The target is a pullulanase from Bacillaceae, and the sequence used may represent only one domain of the enzyme.

Target sequence: MNITEYTVEQIKDPTGILQGDRFEFFLTIEWDEEDELAAEENLQLKVLFYIDEKESKILDYHFYNSLDNKYLDFGLEDEELLELNTFCNKHYMEQEVEE

Starting nanobody (VHH), numbered sequentially along the chain: QVQLQESGGGLVQPGGSLRLSCAASGLTGSPLRMSWYRQAPGKERELVATTFSDGTDIQYADSVKGRFTISRDNAKNTVSLQMNSLKPEDTAVYYCNLYTPKGITVLIYWGQGTQVTVSS

Predicted structure:
Amino acid sequence: MNITEYTVEQIKDPTGILQGDRFEFFLTIEWDEEDELAAEENLQLKVLFYIDEKESKILDYHFYNSLDNKYLDFGLEDEELLELNTFCNKHYMEQEVEE
Amino acid sequence: QVQLQESGGGLVQPGGSLRLSCAASGLTGSPLRMSWYRQAPGKERELVATTFSDGTDIQYADSVKGRFTISRDNAKNTVSLQMNSLKPEDTAVYYCNLYTPKGITVLIYWGQGTQVTVSS
Repeated sequence: MNITEYTVEQIKDPTGILQGDRFEFFLTIEWDEEDELAAEENLQLKVLFYIDEKESKILDYHFYNSLDNKYLDFGLEDEELLELNTFCNKHYMEQEVEE
Repeated sequence: QVQLQESGGGLVQPGGSLRLSCAASGLTGSPLRMSWYRQAPGKERELVATTFSDGTDIQYADSVKGRFTISRDNAKNTVSLQMNSLKPEDTAVYYCNLYTPKGITVLIYWGQGTQVTVSS
């Protein structure tokens, strides 16, 4: 999985009730030509990342078309999910990046 | 069972140096991230330095930049913190932690802490 662009925004809990910190990532990924995802135009991945003192995890993810913002029904394998968790863990304290 | 063993704390005069070490045992793979935190009396725990398994994105707290150096030995699953030009403000309990995968989750483990005291 080759992540070519990303932005990140922290999701604040105005109620103060939810444990841990949550971050929403918007990712552009370059897929192998043989992958079914390579045929999708304007495909991006939205990821909900969670972290606290004990663990980090991907709470949710959605593929979507970036032009019309409609969700697509594609799944990730466990190796790709761990790769996302690792990426988000490394980058979650960064603000939106250019491009 | 993952266990973290910190060492190298102690009493030092201002301007002195200490080297902290943290060895991890019981891991089933290389940690994704290893970090040092500290907690001074009456204060919240704060990040001091962090490093990742690929050697990128080393981060330091502003108060320690240029004085502290984090390093890791992936073969021994050990992280070290070289602390130079120590100040009384660096007095704290220093904790190591690490991040390791378990399935699709990343688990976080903490050490017991080692006391560093910089007394003028």

All structures and binding effects described here are computational predictions, and none has been measured.

The first variant, F52W, is a better predicted binder than the starting design. In CDR2, Phe52 rests against the target's Lys90, whereas tryptophan reaches both Lys90 and its helical neighbor Asn89. The broader ring probably covers more of the helix, enough to outweigh the loss of a hydrogen bond from the binder's Trp110 to the backbone of target Glu53. This variant becomes the reference, the best design so far, on which subsequent changes are made.

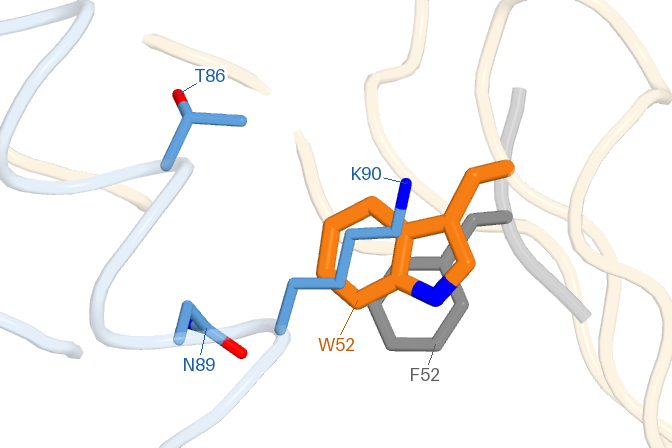
F52W beside target Thr86, Asn89 and Lys90, with the old side chain in gray, the new one in orange and target residues in blue. In every panel, a dashed line is a polar contact in that particular model; the text counts only contacts that most of the models share.

With I104L, predicted affinity is lower. Both isomers at this CDR3 position lie against the target's Asp78 and Leu81 and form a backbone hydrogen bond to its Asn85. The unchanged contacts do not explain the result, and isoleucine stays.

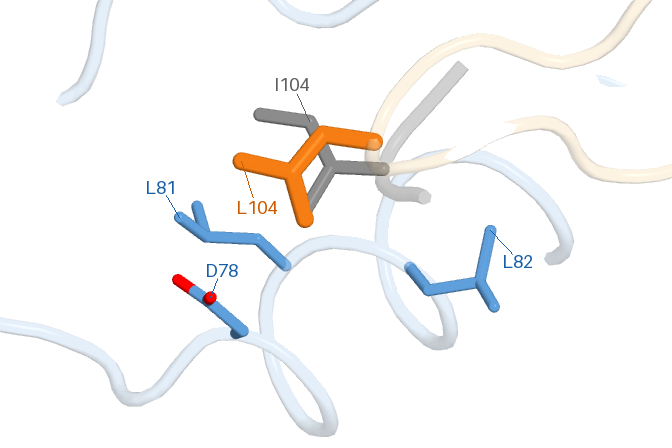
I104L near target Asp78, Leu81 and Leu82.

I108Y is expected to reduce affinity sharply. In the reference, Ile108 of CDR3 sits against target Ile51, Glu53, Lys54 and Glu55, and its backbone pairs with that of Lys54. The tyrosine variant yields no reliable model of the complex, so the cause cannot be traced to a particular contact.

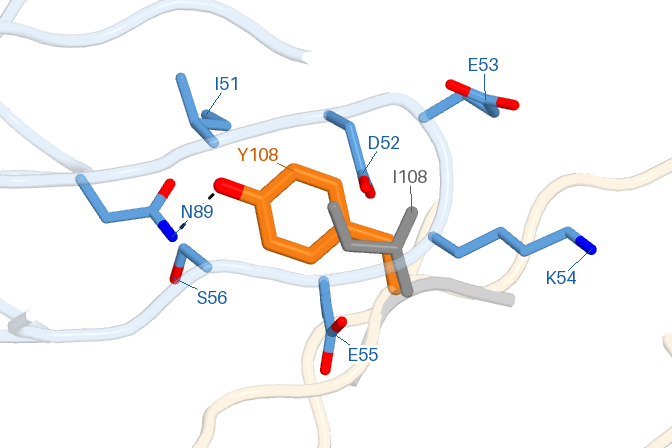
I108Y with the target segment from Ile51 to Ser56, and Asn89.

The predicted effect of L32I together with I108F is positive. In CDR1, Leu32 only grazes the target's Thr86, while isoleucine settles against it. Phe108 keeps the contacts of Ile108, including the backbone hydrogen bond, and extends to target Ser56. Either change could supply the gain, and both enter the reference. Since phenylalanine is accommodated, the difficulty with tyrosine may lie in its hydroxyl group, which adds length and needs a polar partner.

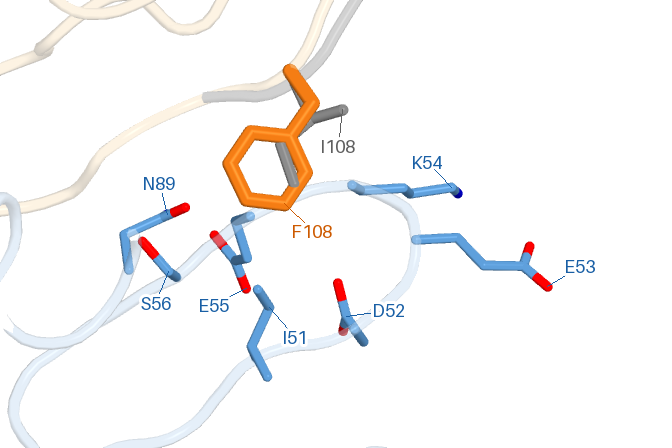
I108F with target residues Ile51 to Ser56 and Asn89.

W52G gives a far poorer predicted binder. Glycine removes the ring that covers target Asn89 and Lys90, and the complex can no longer be modelled with confidence. The loss of packing surface is a likely cause, although added flexibility in CDR2 could contribute.

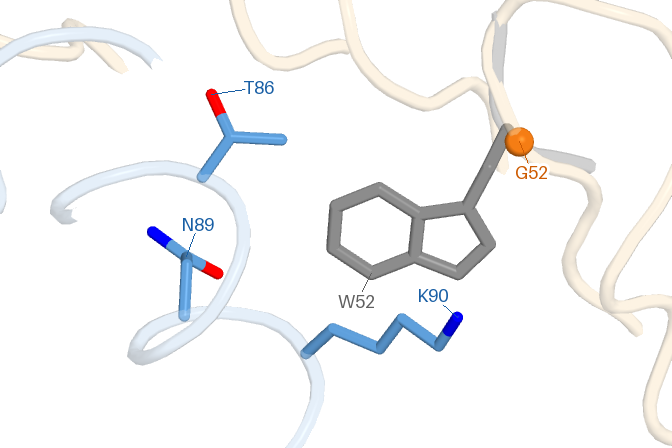
W52G beside target Thr86, Asn89 and Lys90.

The variant combining D54F and T56A is inferior by the computed score. The binder's Asp54 lies at the edge of contact with target Lys90, and its Thr56 has no persistent partner. Neither replacement engages the target steadily. Removing a negative charge near the lysine may be unfavorable, but the two CDR2 changes are not separated.

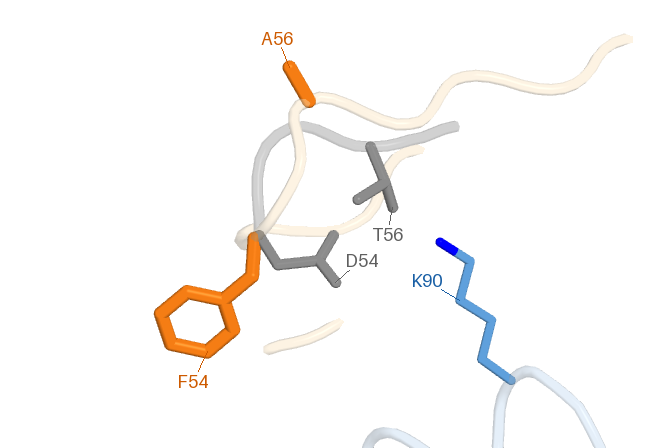
D54F and T56A with target Lys90.

Predicted affinity falls steeply with I32F and G103Y. Phe32 reaches target Asn89 as well as Thr86. In CDR3, where Gly103 merely brushes target Leu82, tyrosine leans on target Asp78 and hydrogen-bonds to it. Meanwhile the binder's Trp52 loses its contact with Asn89, which suggests that Phe32 competes for the same space. Whichever change is responsible, new contacts do not by themselves ensure a better prediction.

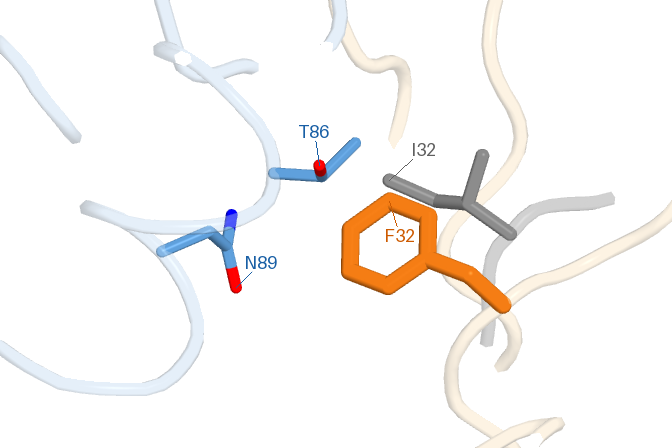
I32F next to target Thr86 and Asn89.

I32T with W52Q has a strongly negative predicted effect. These changes put polar side chains in place of the two hydrophobic ones that cover target Thr86, Asn89 and Lys90, and no dependable binding arrangement emerges. The result is consistent with a need for nonpolar bulk against this helix, without showing which change costs more.

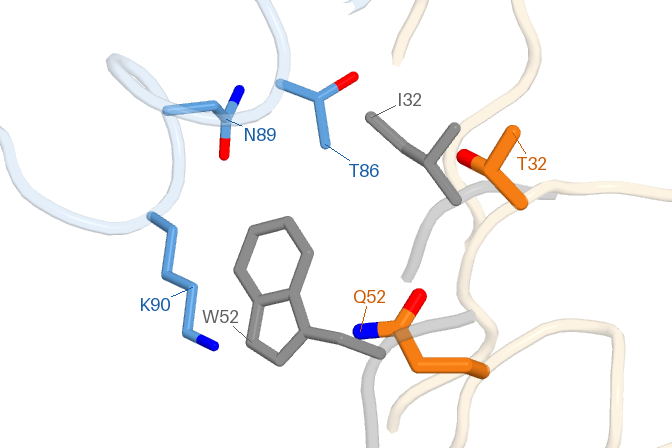
W52Q and I32T with target Thr86, Asn89 and Lys90.

Restoring two starting residues through W52F and F108I lowers predicted affinity. Phe52 keeps target Lys90 but gives up Asn89, and Ile108 no longer reaches target Ser56. The hydrogen bond from the binder's Trp110 to the target's Glu53 backbone returns, apparently without making up for the smaller packing surface. Ile32 is still present, so it cannot sustain the reference's predicted advantage alone.

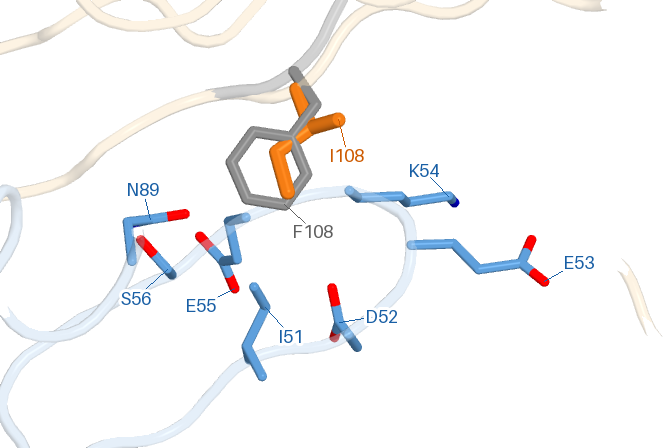
F108I with target residues Ile51 to Ser56 and Asn89.

The variant carrying I32L and G103L is a poorer predicted binder. Leu32 makes only glancing contact with target Leu82 and Thr86, in place of isoleucine's closer fit on Thr86. Leu103 adds bulk but scarcely meets target Asp78 and Leu82. Isoleucine's branch near the backbone may suit position 32 better, though the second change prevents a firm conclusion.

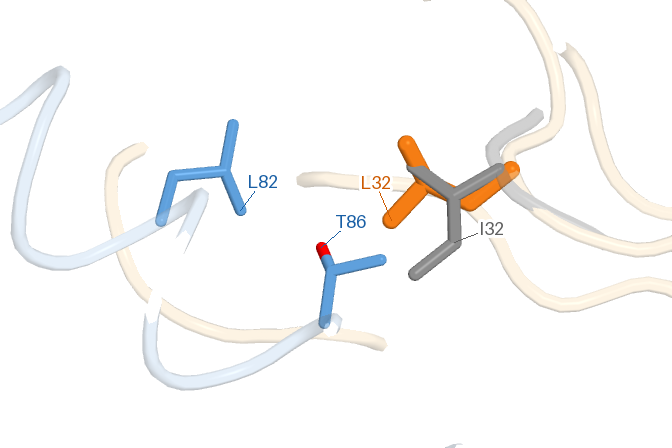
I32L beside target Leu82 and Thr86.

F108L is expected to reduce affinity greatly. Leucine retains the backbone hydrogen bond to target Lys54 and the packing along Glu53 to Glu55, but loses both Ile51 and Ser56. Hydrophobic character alone thus seems insufficient at position 108, where the side chain probably needs the shape to span this stretch of the target.

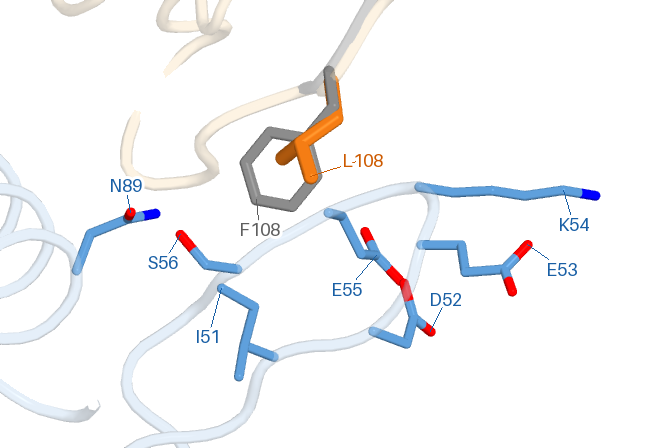
F108L with target residues Ile51 to Ser56 and Asn89.

For Y99H, the predicted effect is negative. Tyr99 in CDR3 lies against the target's Asn89, and histidine exchanges that packing for a hydrogen bond to the same residue. The new bond may do little to repay the cost of removing water from a polar ring.

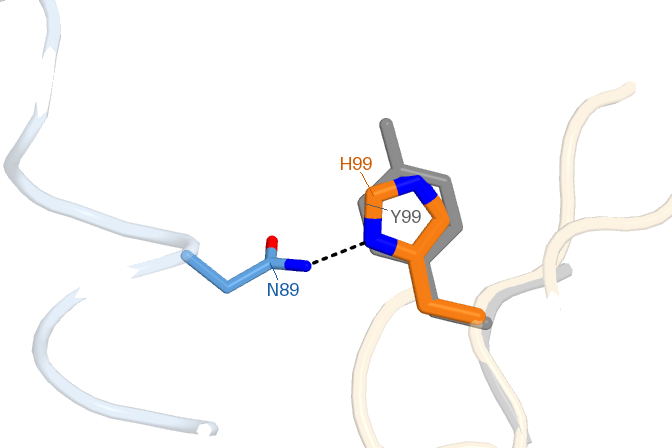
Y99H next to target Asn89.

The F108M variant is inferior by the computed score. Methionine preserves the backbone pairing and touches target Ile51, Lys54 and Glu55, but misses Glu53 and Ser56. A flexible chain seems to cover the site less fully than the flat ring. The predicted penalty is smaller than with leucine, perhaps because contact with the hydrophobic Ile51 survives.

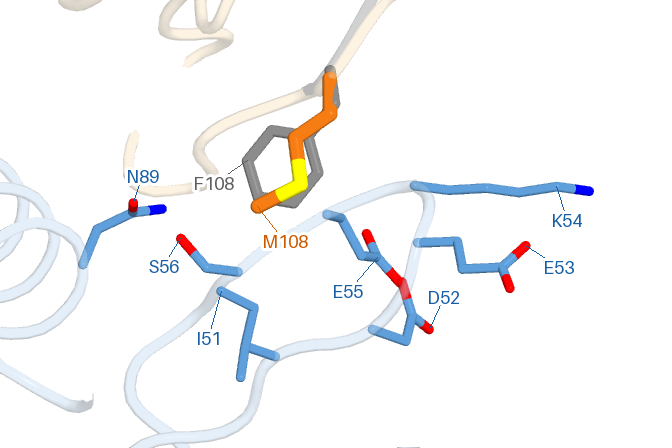
F108M with target residues Ile51 to Ser56 and Asn89.

Y99G combined with V106L is expected to enhance affinity. Gly99 gives up the contact with target Asn89, while Leu106, like valine, rests on target Asn85 and pairs with the backbone of target Ser56. The gains appear elsewhere: the binder's Leu47 meets target Met93, and its Gln59 and Trp110 hydrogen-bond to the backbones of target Lys90 and Glu53, respectively. Removing the tyrosine while enlarging residue 106 may let the nanobody seat differently. Neither change can be credited alone, and both pass into the reference.

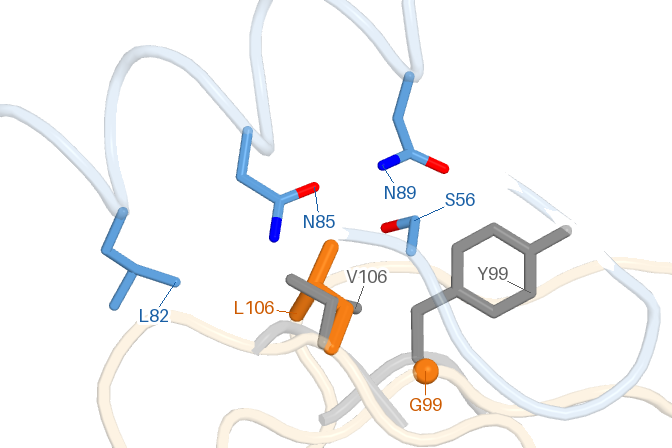
V106L and Y99G with target Ser56, Leu82, Asn85 and Asn89.

G103I with T105I leaves predicted affinity essentially unchanged. Ile103 gains packing against target Asp78, while Ile105 trades threonine's contact with target Glu55 for marginal ones with Glu55, Ser56, Lys57 and Asn85. The effects may cancel, or both may be small. The reference is retained.

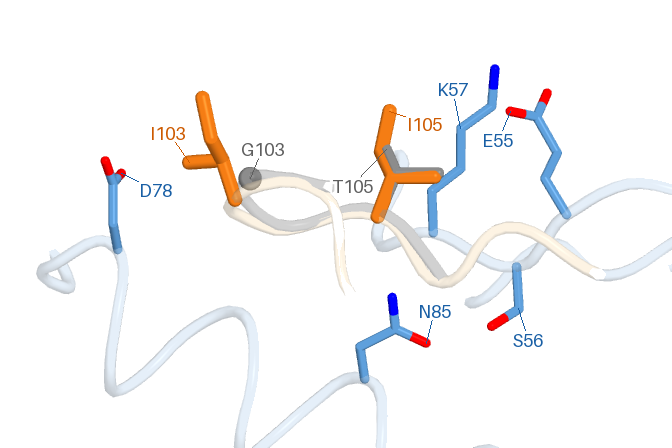
T105I and G103I with target Glu55, Ser56, Lys57, Asp78 and Asn85.

L106N produces a poorer predicted binder. The backbone bond to target Ser56 persists, but packing on target Asn85 gives way to a hydrogen bond, and the binder's Leu47 loses target Met93. Asparagine is close to leucine in size, so the result suggests that this position favors nonpolar packing even against a polar target residue.

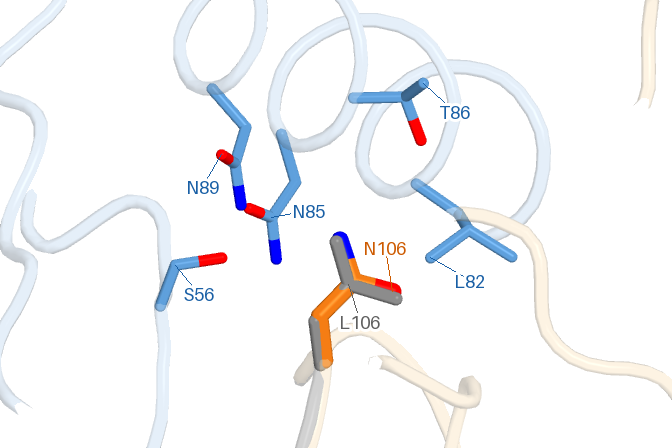
L106N among target Ser56, Leu82, Asn85, Thr86 and Asn89.

With L106V and F108I, predicted affinity is much lower. Val106 keeps the same partners as leucine, while Ile108 again falls short of target Ser56. The binder's Trp110 gains a hydrogen bond to target Glu53, but its Leu47 leaves target Met93, and both its Asp54 salt bridge and its Gln59 hydrogen bond to target Lys90 disappear. Gly99 remains, so it does not secure these distant contacts by itself. The larger CDR3 side chains may help orient the whole nanobody.

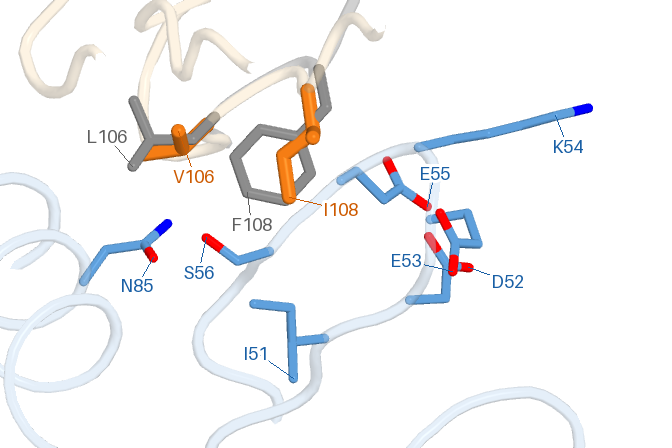
F108I and L106V with target residues Ile51 to Ser56 and Asn85.

The pair P101N and L106G has a large negative predicted effect. In the reference, the binder's Pro101 sits on target Leu82 and its Leu106 on target Asn85, whereas the variant has no trustworthy modelled placement. Both changes remove nonpolar surface and free the CDR3 backbone, and either could disrupt the fit.

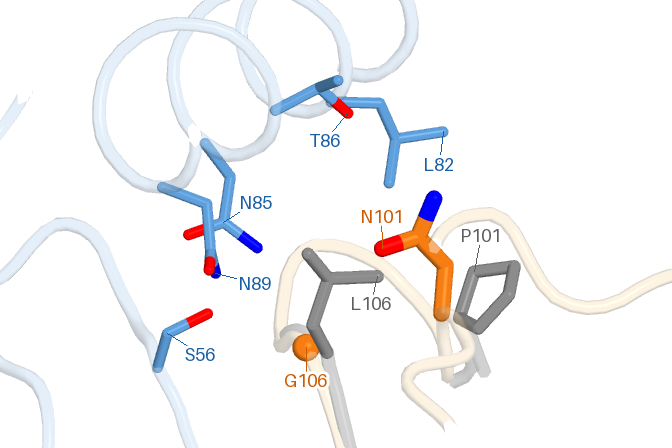
L106G and P101N with target Ser56, Leu82, Asn85, Thr86 and Asn89.

I104Y together with T105K is about level with the reference in predicted affinity. Tyr104 keeps isoleucine's contacts and adds target Lys57, and the binder's Leu106 now also touches target Leu82. Lys105 forms a salt bridge with target Glu55 but lies against the like-charged Lys57, so repulsion may offset the gains. Neither change is adopted.

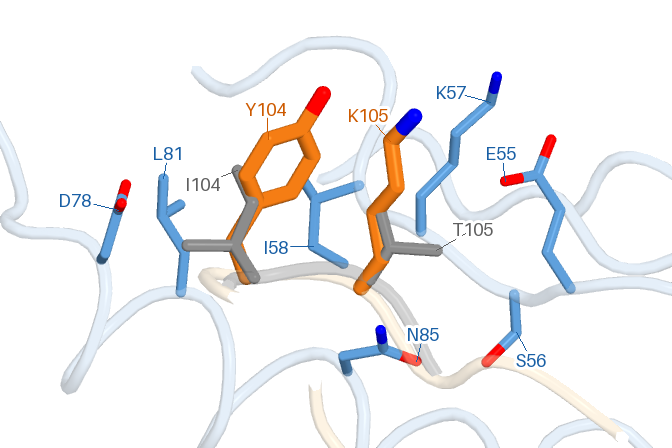
I104Y and T105K with target residues Glu55 to Ile58, Asp78, Leu81 and Asn85.

The best design overall carries L32I, F52W, Y99G, V106L and I108F. It is a far better predicted binder than the starting nanobody, and its interface is modelled with confidence.

Final sequence: QVQLQESGGGLVQPGGSLRLSCAASGLTGSPIRMSWYRQAPGKERELVATTWSDGTDIQYADSVKGRFTISRDNAKNTVSLQMNSLKPEDTAVYYCNLGTPKGITLLFYWGQGTQVTVSS

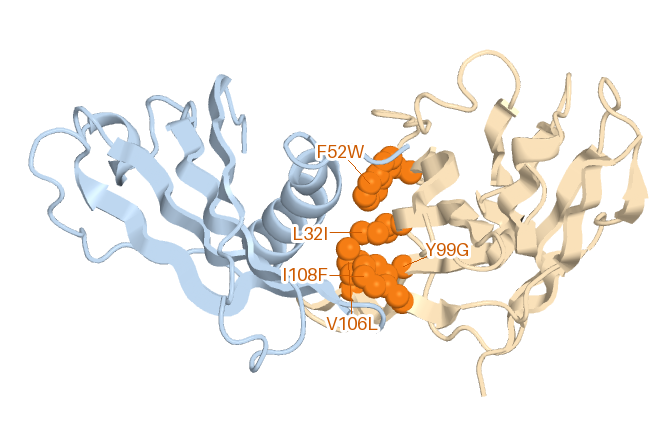
The final complex, with the target in pale blue, the binder in pale orange and the side chains that differ from the start as orange spheres.

The predictions favor a binder that covers two neighboring surfaces of this target. Along the target's strand and loop from Ile51 to Ser56, CDR3 pairs its backbone with Lys54 and Ser56 through binder positions 108 and 106. Phenylalanine is preferred at 108, where it spans the segment, and leucine at 106, where it rests on target Asn85. On the target helix, the favored residues are the binder's Ile104 against Asp78 and Leu81, Pro101 against Leu82, Ile32 against Thr86, and above all a large aromatic ring at 52, with tryptophan covering Thr86, Asn89 and Lys90 in the final model. Glycine at 99 is favored in combination with Leu106, while positions 103 and 105 offer no predicted gain in the combinations tried.

Polar contacts complete the modelled interface, though their individual worth is not established. The binder's Asp54, Thr56, Asp57 and Gln59 surround target Lys90, its Arg33 bonds to target Asn89, and its Arg45 and Trp110 engage target Glu53. The predictions argue against removing the ring at 52, placing tyrosine, leucine or methionine at 108, using leucine at 104, or adding aromatic rings at 32 and 103 together. They also disfavor trading packing for a hydrogen bond at 99 or 106. Polar as this target surface is, the models mostly prefer well-fitted nonpolar side chains against it.